The target is an anti-sigma factor antagonist from Nocardiopsaceae, or possibly one domain of it: MCQLEVGISDRDGYTVMRLRGELDLASVDRFEQTAGTTEIVYGPRMLVDLTELSFIDSVGLGALARLHRRLVRGGGALTVVVPPGKIDRIFHYSGLKQAMDIRQPPE

The starting design is an 87-residue minibinder: MKVKRVAGYEVLYIERAKSENARYFFVLAKEEDGRRVRALFTLYKSGKLYQLSVEGDPDGEDFGELEVYVEDEELLLEAMAEVLERL

Computed backbone of the complex, before any changes:
């Protein structure tokens, strides 16, 4: 059973990937496949919205880091929206906030 | 689990994961030459231990990934130490 749902929506100049569920060893391949297809179809400027994500681990964090580097090398950018609470604490301790554009959700 | 250090790394964060696949998530850090090197671990219920290294800001260029199998949860700290010594 897949524990990750990925929603795609197009904005002016970037694409939003909204994740729901868990981003971990069981779901990371689906995430990376979807992100790759999205980049090809819509371009290298993306926002990954984690506001409905319930869990992320080191595998998931690694996937986001790889996506960031790929998009930047392609002339684009990655923004990650991180909800308050457990997910934010994981990003805080991981050190990724210093390497990536990590934002809070809008009010 | 109450662990403060492993193989010279300080344990910054431990979470007993409430997920279908993962059991524990750890963040460890070591100060080295004025930089903070972070090693992130996930122990899965299957016994797989996945490690991700996150370097400091300026070089954010590279990260390392390792996988090992932990036969017994009691051996987790030893497995983590072996992985950290490879970094």
């Amino acid at each position: 059973m897949c524990q990750l749902e990925v929603g795609i929506s197009d904005r002016d100049g970037y694409t939003v990937m909204r994740l729901r569920g868990e981003l971990d060893l069981a779901s990371v391949d689906r995430f990376e496949q979807t992100a790759g297809t999205t980049e090809i179809v819509y371009g290298p400027r993306m926002l990954v919205d984690l506001t409905e994500l319930s869990f992320i681990d080191s595998v998931g964090l690694g996937a986001l880091a790889r996506l960031h580097r790929r998009l930047v090398r392609g002339g684009g950018a990655l923004t990650v929206v991180v909800p308050p609470g457990k997910i934010d604490r994981i990003f805080h301790y991981s050190g990724l906030k210093q390497a990536m554009d990590i934002r809070q959700p809008p009010e | 689990m109450k662990v403060k250090r492993v193989a010279g790394y300080e344990v910054l964060y431990i979470e007993r994961a409430k997920s279908e696949n993962a059991r524990y998530f750890f963040v460890l850090a070591k100060e080295e030459d004025g930089r903070r090197v972070r090693a992130l671990f996930t122990l899965y219920k299957s016994g797989k231990l996945y490690q991700l290294s996150v370097e400091g800001d300026p070089d954010g260029e590279d990260f390392g990934e390792l996988e090992v199998y932990v036969e017994d949860e009691e051996l987790l700290l030893e497995a983590m130490a072996e992985v950290l010594e490879r970094l």

The binder lays its strands across the target's helices, near Ser58, Leu61 and Gly62 on one stretch and Ile90, Tyr93 and Ser94 on another. Target loops bearing Leu25, Phe55 and Asp57 extend the site. Every structure and outcome here is a computed prediction, untested by experiment. Each design is made from the best one so far, called the template, and compared with it.

The first design is A22S/T42R. The binder's Ala22 sits in a loop against target Phe55, while Thr42, on strand 3, touches target Asp57 and hydrogen-bonds to Ser58. The pair underperforms badly in silico, and no reliable bound structure emerges. A long arginine probably cannot fit where threonine makes close polar contacts, though the serine may share the blame.

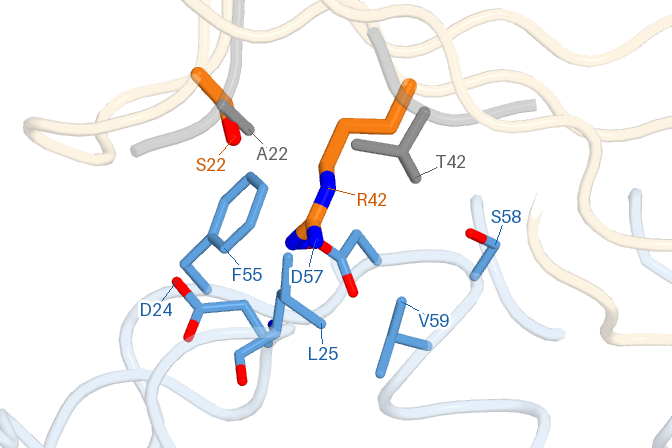
A22S/T42R, with old side chains in gray, new ones in orange, and target residues including Phe55, Asp57 and Ser58 in blue. Dashes in these pictures mark polar contacts in a single prediction; the text counts only contacts that most of the models share.

E61F replaces a strand 5 glutamate that only grazes target Arg69. This design outperforms the start by a wide margin and becomes the template. Phe61 rests on target Ala99, and binder Leu12 now meets target Tyr93, although contacts with target Gln3 and the Leu25 backbone lapse. The likely gain comes from trading a little-used charge for a ring that covers nonpolar surface.

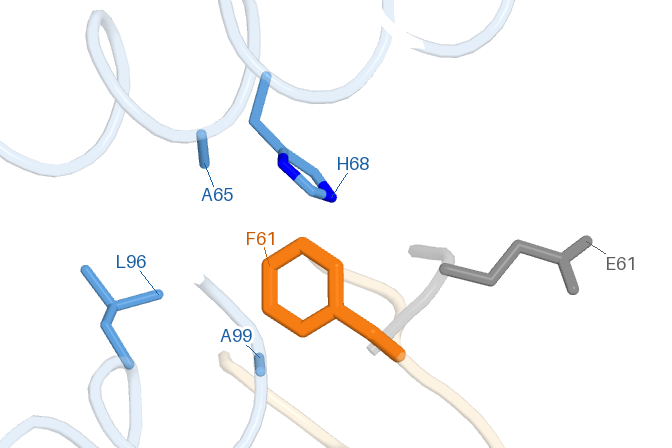
E61F near target Ala65, His68, Leu96 and Ala99, with the old binder laid onto the new pose.

E20R/G56K changes a loop glutamate that brushes target Glu22 and a strand 4 glycine with no lasting target contact. Together the edits outperform the template, and both are carried forward. Arg20 lies against target Gln3 and hydrogen-bonds to it, while Lys56 finds no steady partner. Removing a negative charge near target Glu22 may also help, but neither edit can be credited alone.

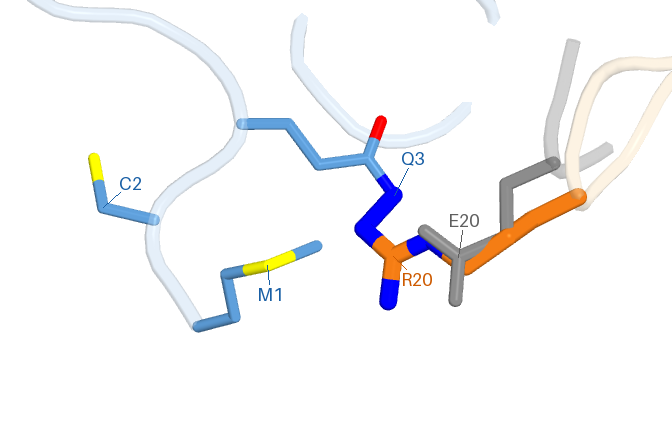
E20R beside target Met1, Cys2 and Gln3.

On strand 2, F25L shrinks a side chain that touches target Asp57, Ser58 and Ile90. The result outperforms the template in silico and takes its place. The new leucine keeps only the Ile90 contact, while binder Tyr13 also settles on target Ile90 and binder Arg36 hydrogen-bonds to target Gln98. A smaller hydrophobic group may let the surrounding strands seat better.

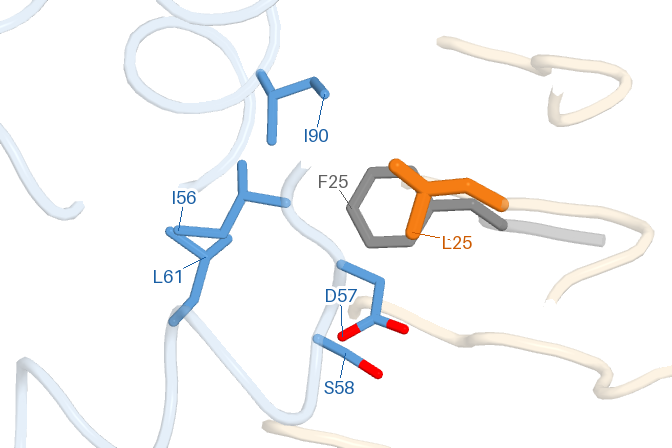
F25L among target Asp57, Ser58, Leu61 and Ile90.

E15Y/Y44V alters two strands. Binder Glu15 forms a salt bridge with target Lys86, and binder Tyr44 lies against target Leu25, Asp57 and Val59, with a hydrogen bond to Asp57. The design underperforms heavily. Tyr15 reaches target Phe55, Lys86 and Ile90, but Val44 holds no steady contact and the binder shifts. The new packing apparently cannot repay the lost interactions, though the cost of each edit is unknown.

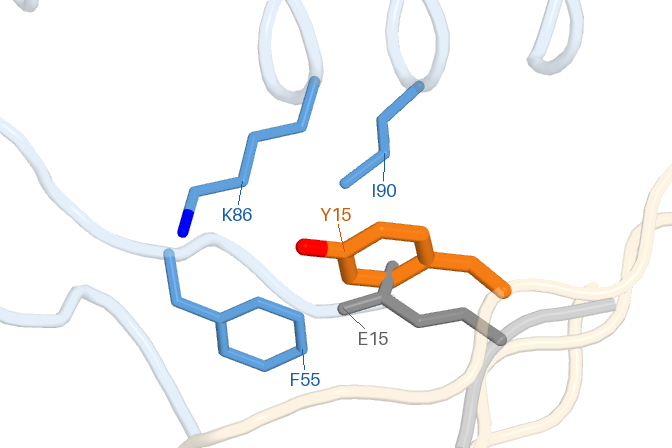
E15Y beside target Phe55, Lys86 and Ile90.

V54Y enlarges a strand 4 valine that rests on target Leu96. It underperforms, so valine stays. The tyrosine keeps that contact and hydrogen-bonds to the backbone of target Ser94, but binder Leu40 loses Ser94 and binder Arg36 loses target Gln98. The ring may win its hydrogen bond at the price of disturbing other contacts.

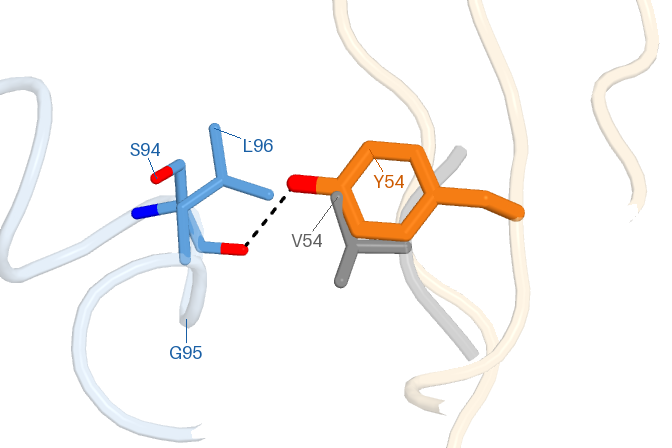
V54Y beside target Ser94, Gly95 and Leu96.

The loop asparagine replaced in N21M makes only glancing contact with target Gln3, Asp24 and Ala26. This design performs on a par with the template and is not adopted. Methionine leans on target Leu25 and Ala26, while the bond from binder Arg36 to target Gln98 disappears, so the gain and loss may cancel.

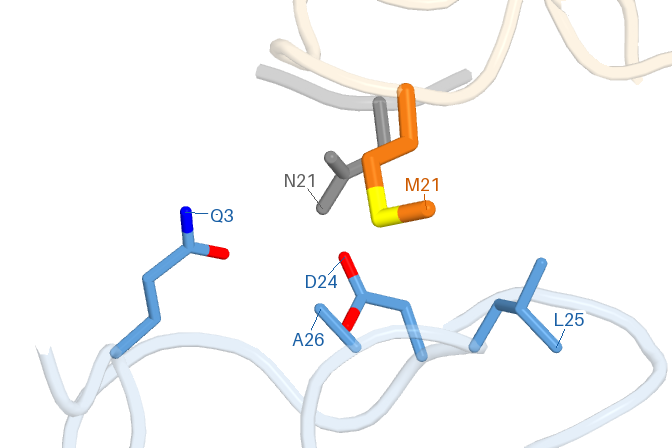
N21M near target Gln3, Asp24, Leu25 and Ala26.

L25K puts a lysine where the binder's Leu25 touches target Ile90. It underperforms severely, with no dependable placement on the target. Phenylalanine and leucine both fit here, which suggests that the trouble is burying a charge against nonpolar surface.

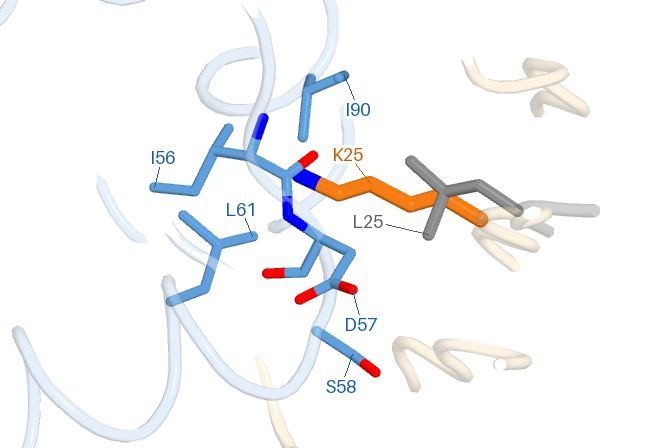
L25K laid onto the earlier design's pose, near target Ile56, Leu61 and Ile90.

L52N swaps a strand 4 leucine, seated on target Leu61 and Gly62, for a polar residue of similar size. In silico, it underperforms by a large margin. Asn52 touches target Ser58 instead, and binder Glu15 loses its salt bridge to target Lys86. Glycine leaves a shallow hollow on a helix, which leucine probably fills better than an amide can.

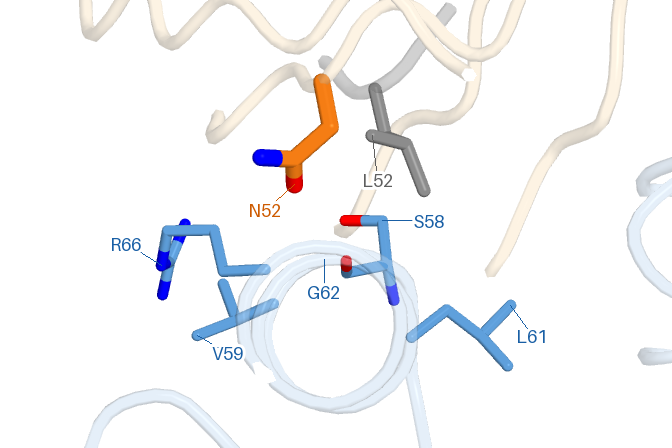
L52N near target Ser58, Leu61 and Gly62.

F61M exchanges the ring that now lies on target Gln98 and Ala99 for a flexible hydrophobic chain. The design underperforms the template. Met61 retains only Ala99, and binder Arg36 also lets go of target Gln98. A broad, rigid ring seems to cover this patch better.

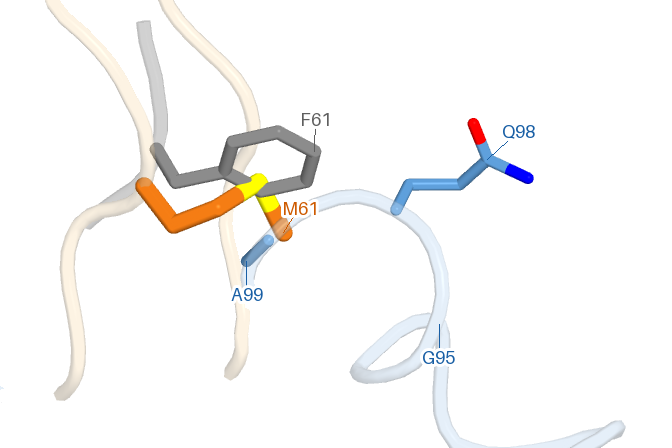
F61M beside target Gly95, Gln98 and Ala99.

R38Q edits a strand 3 arginine that hydrogen-bonds to the backbone of target Tyr93 and touches Ser94. The outcome is essentially unchanged, and the template keeps arginine. Glutamine makes the same contacts, suggesting that a hydrogen-bond donor matters more here than a positive charge.

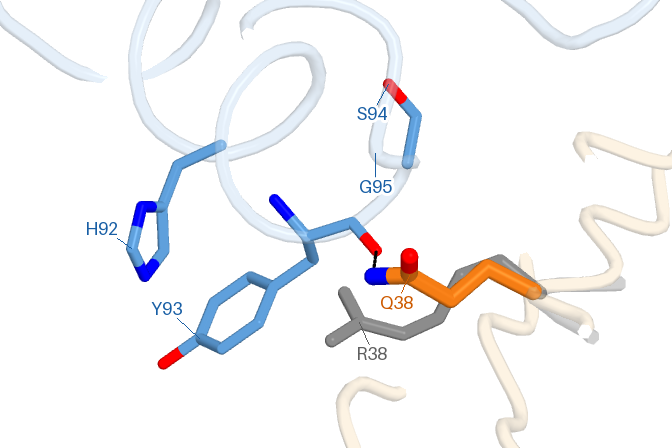
R38Q beside target His92, Tyr93 and Ser94.

F63Y adds a hydroxyl to a strand 5 ring nestled among target Ala65, Arg69, Leu96 and Ala99. It comes out level with the template and is set aside. Tyrosine preserves the packing and adds a hydrogen bond to target His68. Such a bond may yield little because both partners must give up bonds to water.

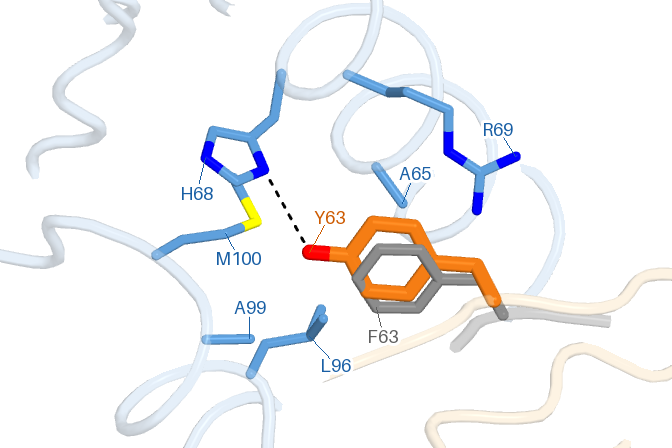
F63Y among target Ala65, His68, Arg69, Leu96 and Ala99.

On strand 1, L12V shortens a leucine that touches target Tyr93. The design roughly matches the template, which stays as it is. Valine still reaches the ring, so either hydrophobic side chain appears sufficient.

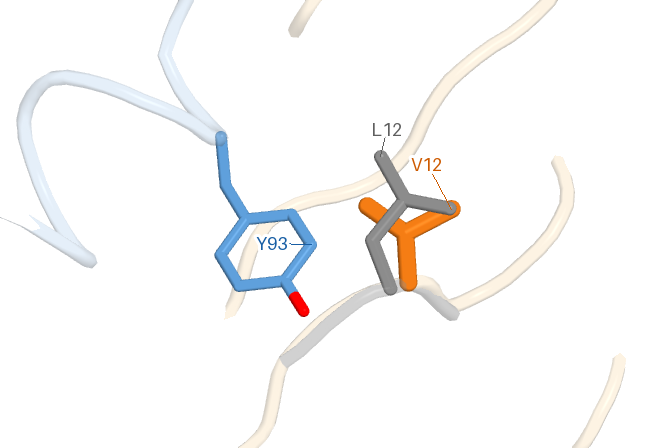
L12V beside target Tyr93.

Y44M replaces the tyrosine that spans target Leu25, Asp57 and Val59 and hydrogen-bonds to Asp57. This edit underperforms sharply. Methionine holds only target Leu25, which binder Lys48 no longer touches. With no second edit involved, the result points to the tyrosine itself, probably both its broad ring and its hydroxyl.

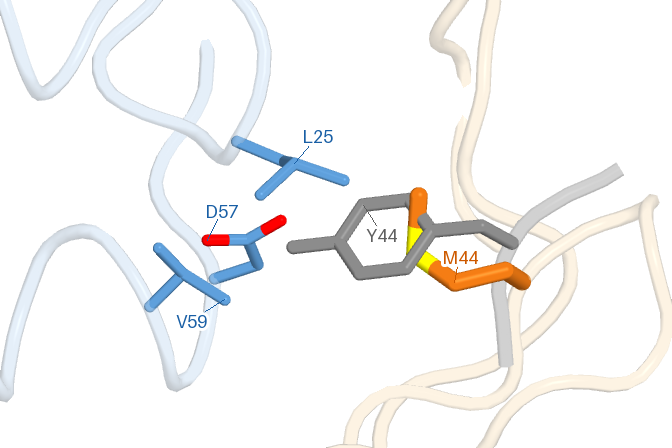
Y44M beside target Leu25, Asp57 and Val59.

K48N changes a strand 4 lysine whose only steady partner is target Leu25. The design greatly underperforms in silico. Asn48 makes no lasting contact, the binder shifts, and its salt bridge to target Lys86 breaks. Lysine's long hydrocarbon stem likely supplies packing that a short amide cannot.

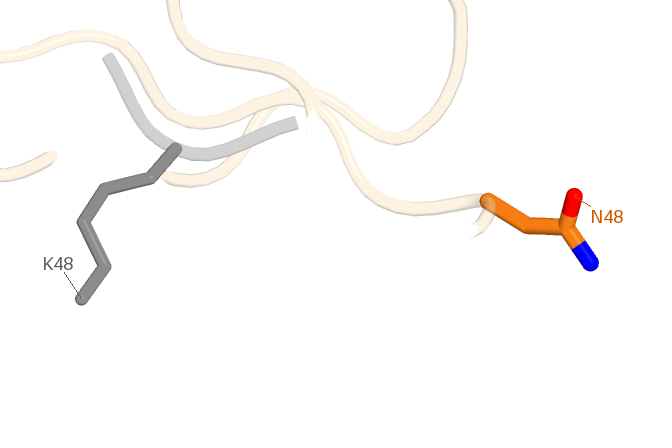
K48N with the old binder laid onto the new pose and no target residue close enough to draw.

S19A/L52Y combines an edit to a loop serine on target Phe55 with one to the leucine on target Leu61 and Gly62. The pair underperforms by a long way. Ala19 keeps its contact, and Tyr52 spreads onto target Ser58, Ala65 and Leu96 as well as leucine's partners. However, the binder moves and its Arg38 loses the bond to target Tyr93. The bulky ring may wedge the surfaces out of register, although its effect is not isolated.

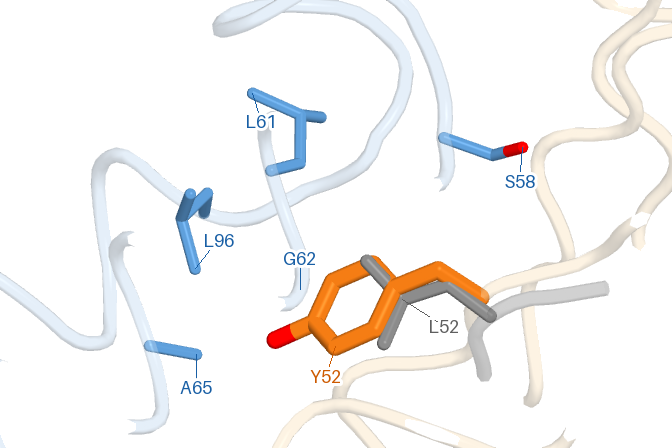
L52Y among target Ser58, Leu61, Gly62, Ala65 and Leu96.

L52H places a smaller, polar ring where the same leucine meets target Leu61 and Gly62. It strongly underperforms the template. Histidine touches target Ser58, Val59 and Gly62 but misses Leu61, and the salt bridge to target Lys86 is lost. Its flat shape and polarity both seem ill suited to this spot.

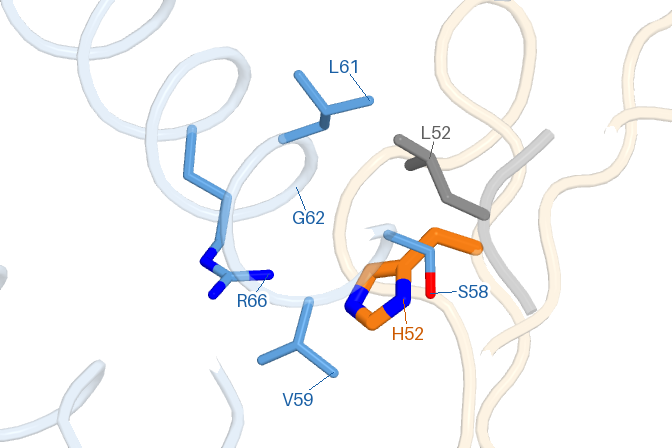
L52H near target Ser58, Val59, Leu61 and Gly62.

L40Q introduces an amide on strand 3, where leucine touches target Ser94. In silico, the design underperforms substantially. Gln40 contacts target Ser58 instead, and binder Tyr13 comes off target Ile90. Burying a polar group may be costly, but these modest contact changes do not fully explain so large a drop.

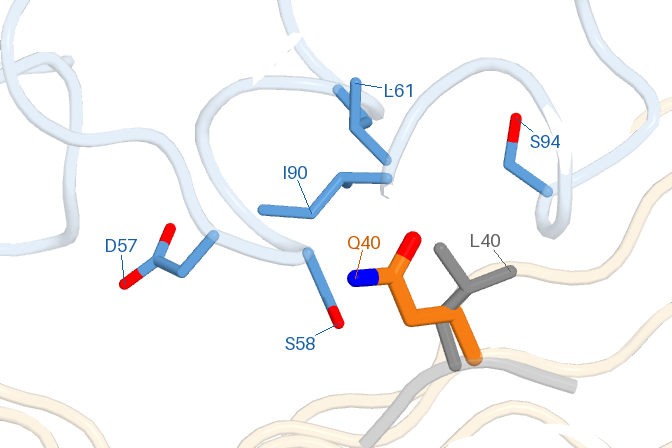
L40Q among target Ser58, Leu61, Ile90 and Ser94.

L52D brings a negative charge to the leucine position over target Leu61 and Gly62. It underperforms by a wide margin. Asp52 leaves both for a salt bridge with target Arg66, while the binder shifts and loses its bridge to target Lys86. The new ion pair apparently cannot replace well-fitted hydrophobic packing.

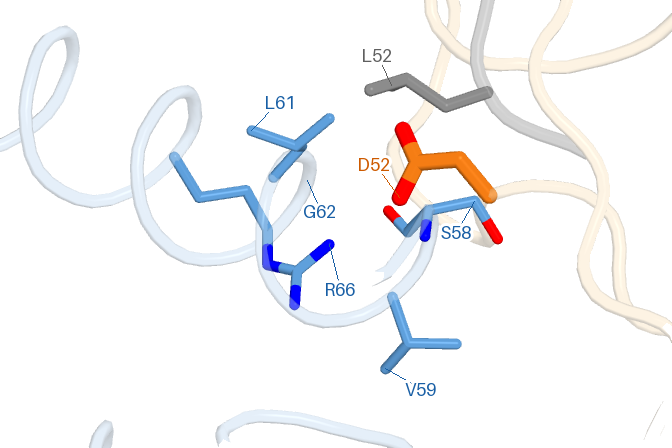
L52D near target Leu61, Gly62 and Arg66.

The best design overall carries E20R/F25L/G56K/E61F. It far outperforms the start in silico, and its interface is predicted with confidence. Its sequence is: MKVKRVAGYEVLYIERAKSRNARYLFVLAKEEDGRRVRALFTLYKSGKLYQLSVEKDPDGFDFGELEVYVEDEELLLEAMAEVLERL

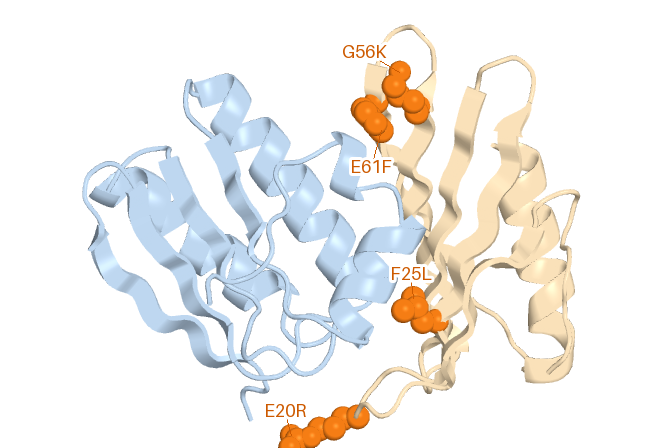
The final complex, with the target in pale blue, the binder in pale orange and the side chains of E20R/F25L/G56K/E61F as orange spheres.

Against this target, the predictions favor medium-sized hydrophobic side chains facing the helices, with leucine at binder positions 25, 40 and 52. They also favor Phe61 over target Gln98 and Ala99, a compact Val54 against target Leu96, Tyr44 bonded to target Asp57, and a long Lys48 reaching target Leu25. Arg20 and Lys56 help as a pair. Thr42 at target Ser58 and Glu15 at target Lys86 look worth keeping, though the evidence comes from paired edits. Binder positions 12, 21, 38 and 63 tolerate the alternatives tried.

The edits to avoid put polar or charged groups in place of the three leucines, add bulk at binder positions 52 or 54, or remove the ring at 44 or 61. An extra hydrogen bond or salt bridge does not by itself improve predicted binding, especially when existing packing is given up to make it.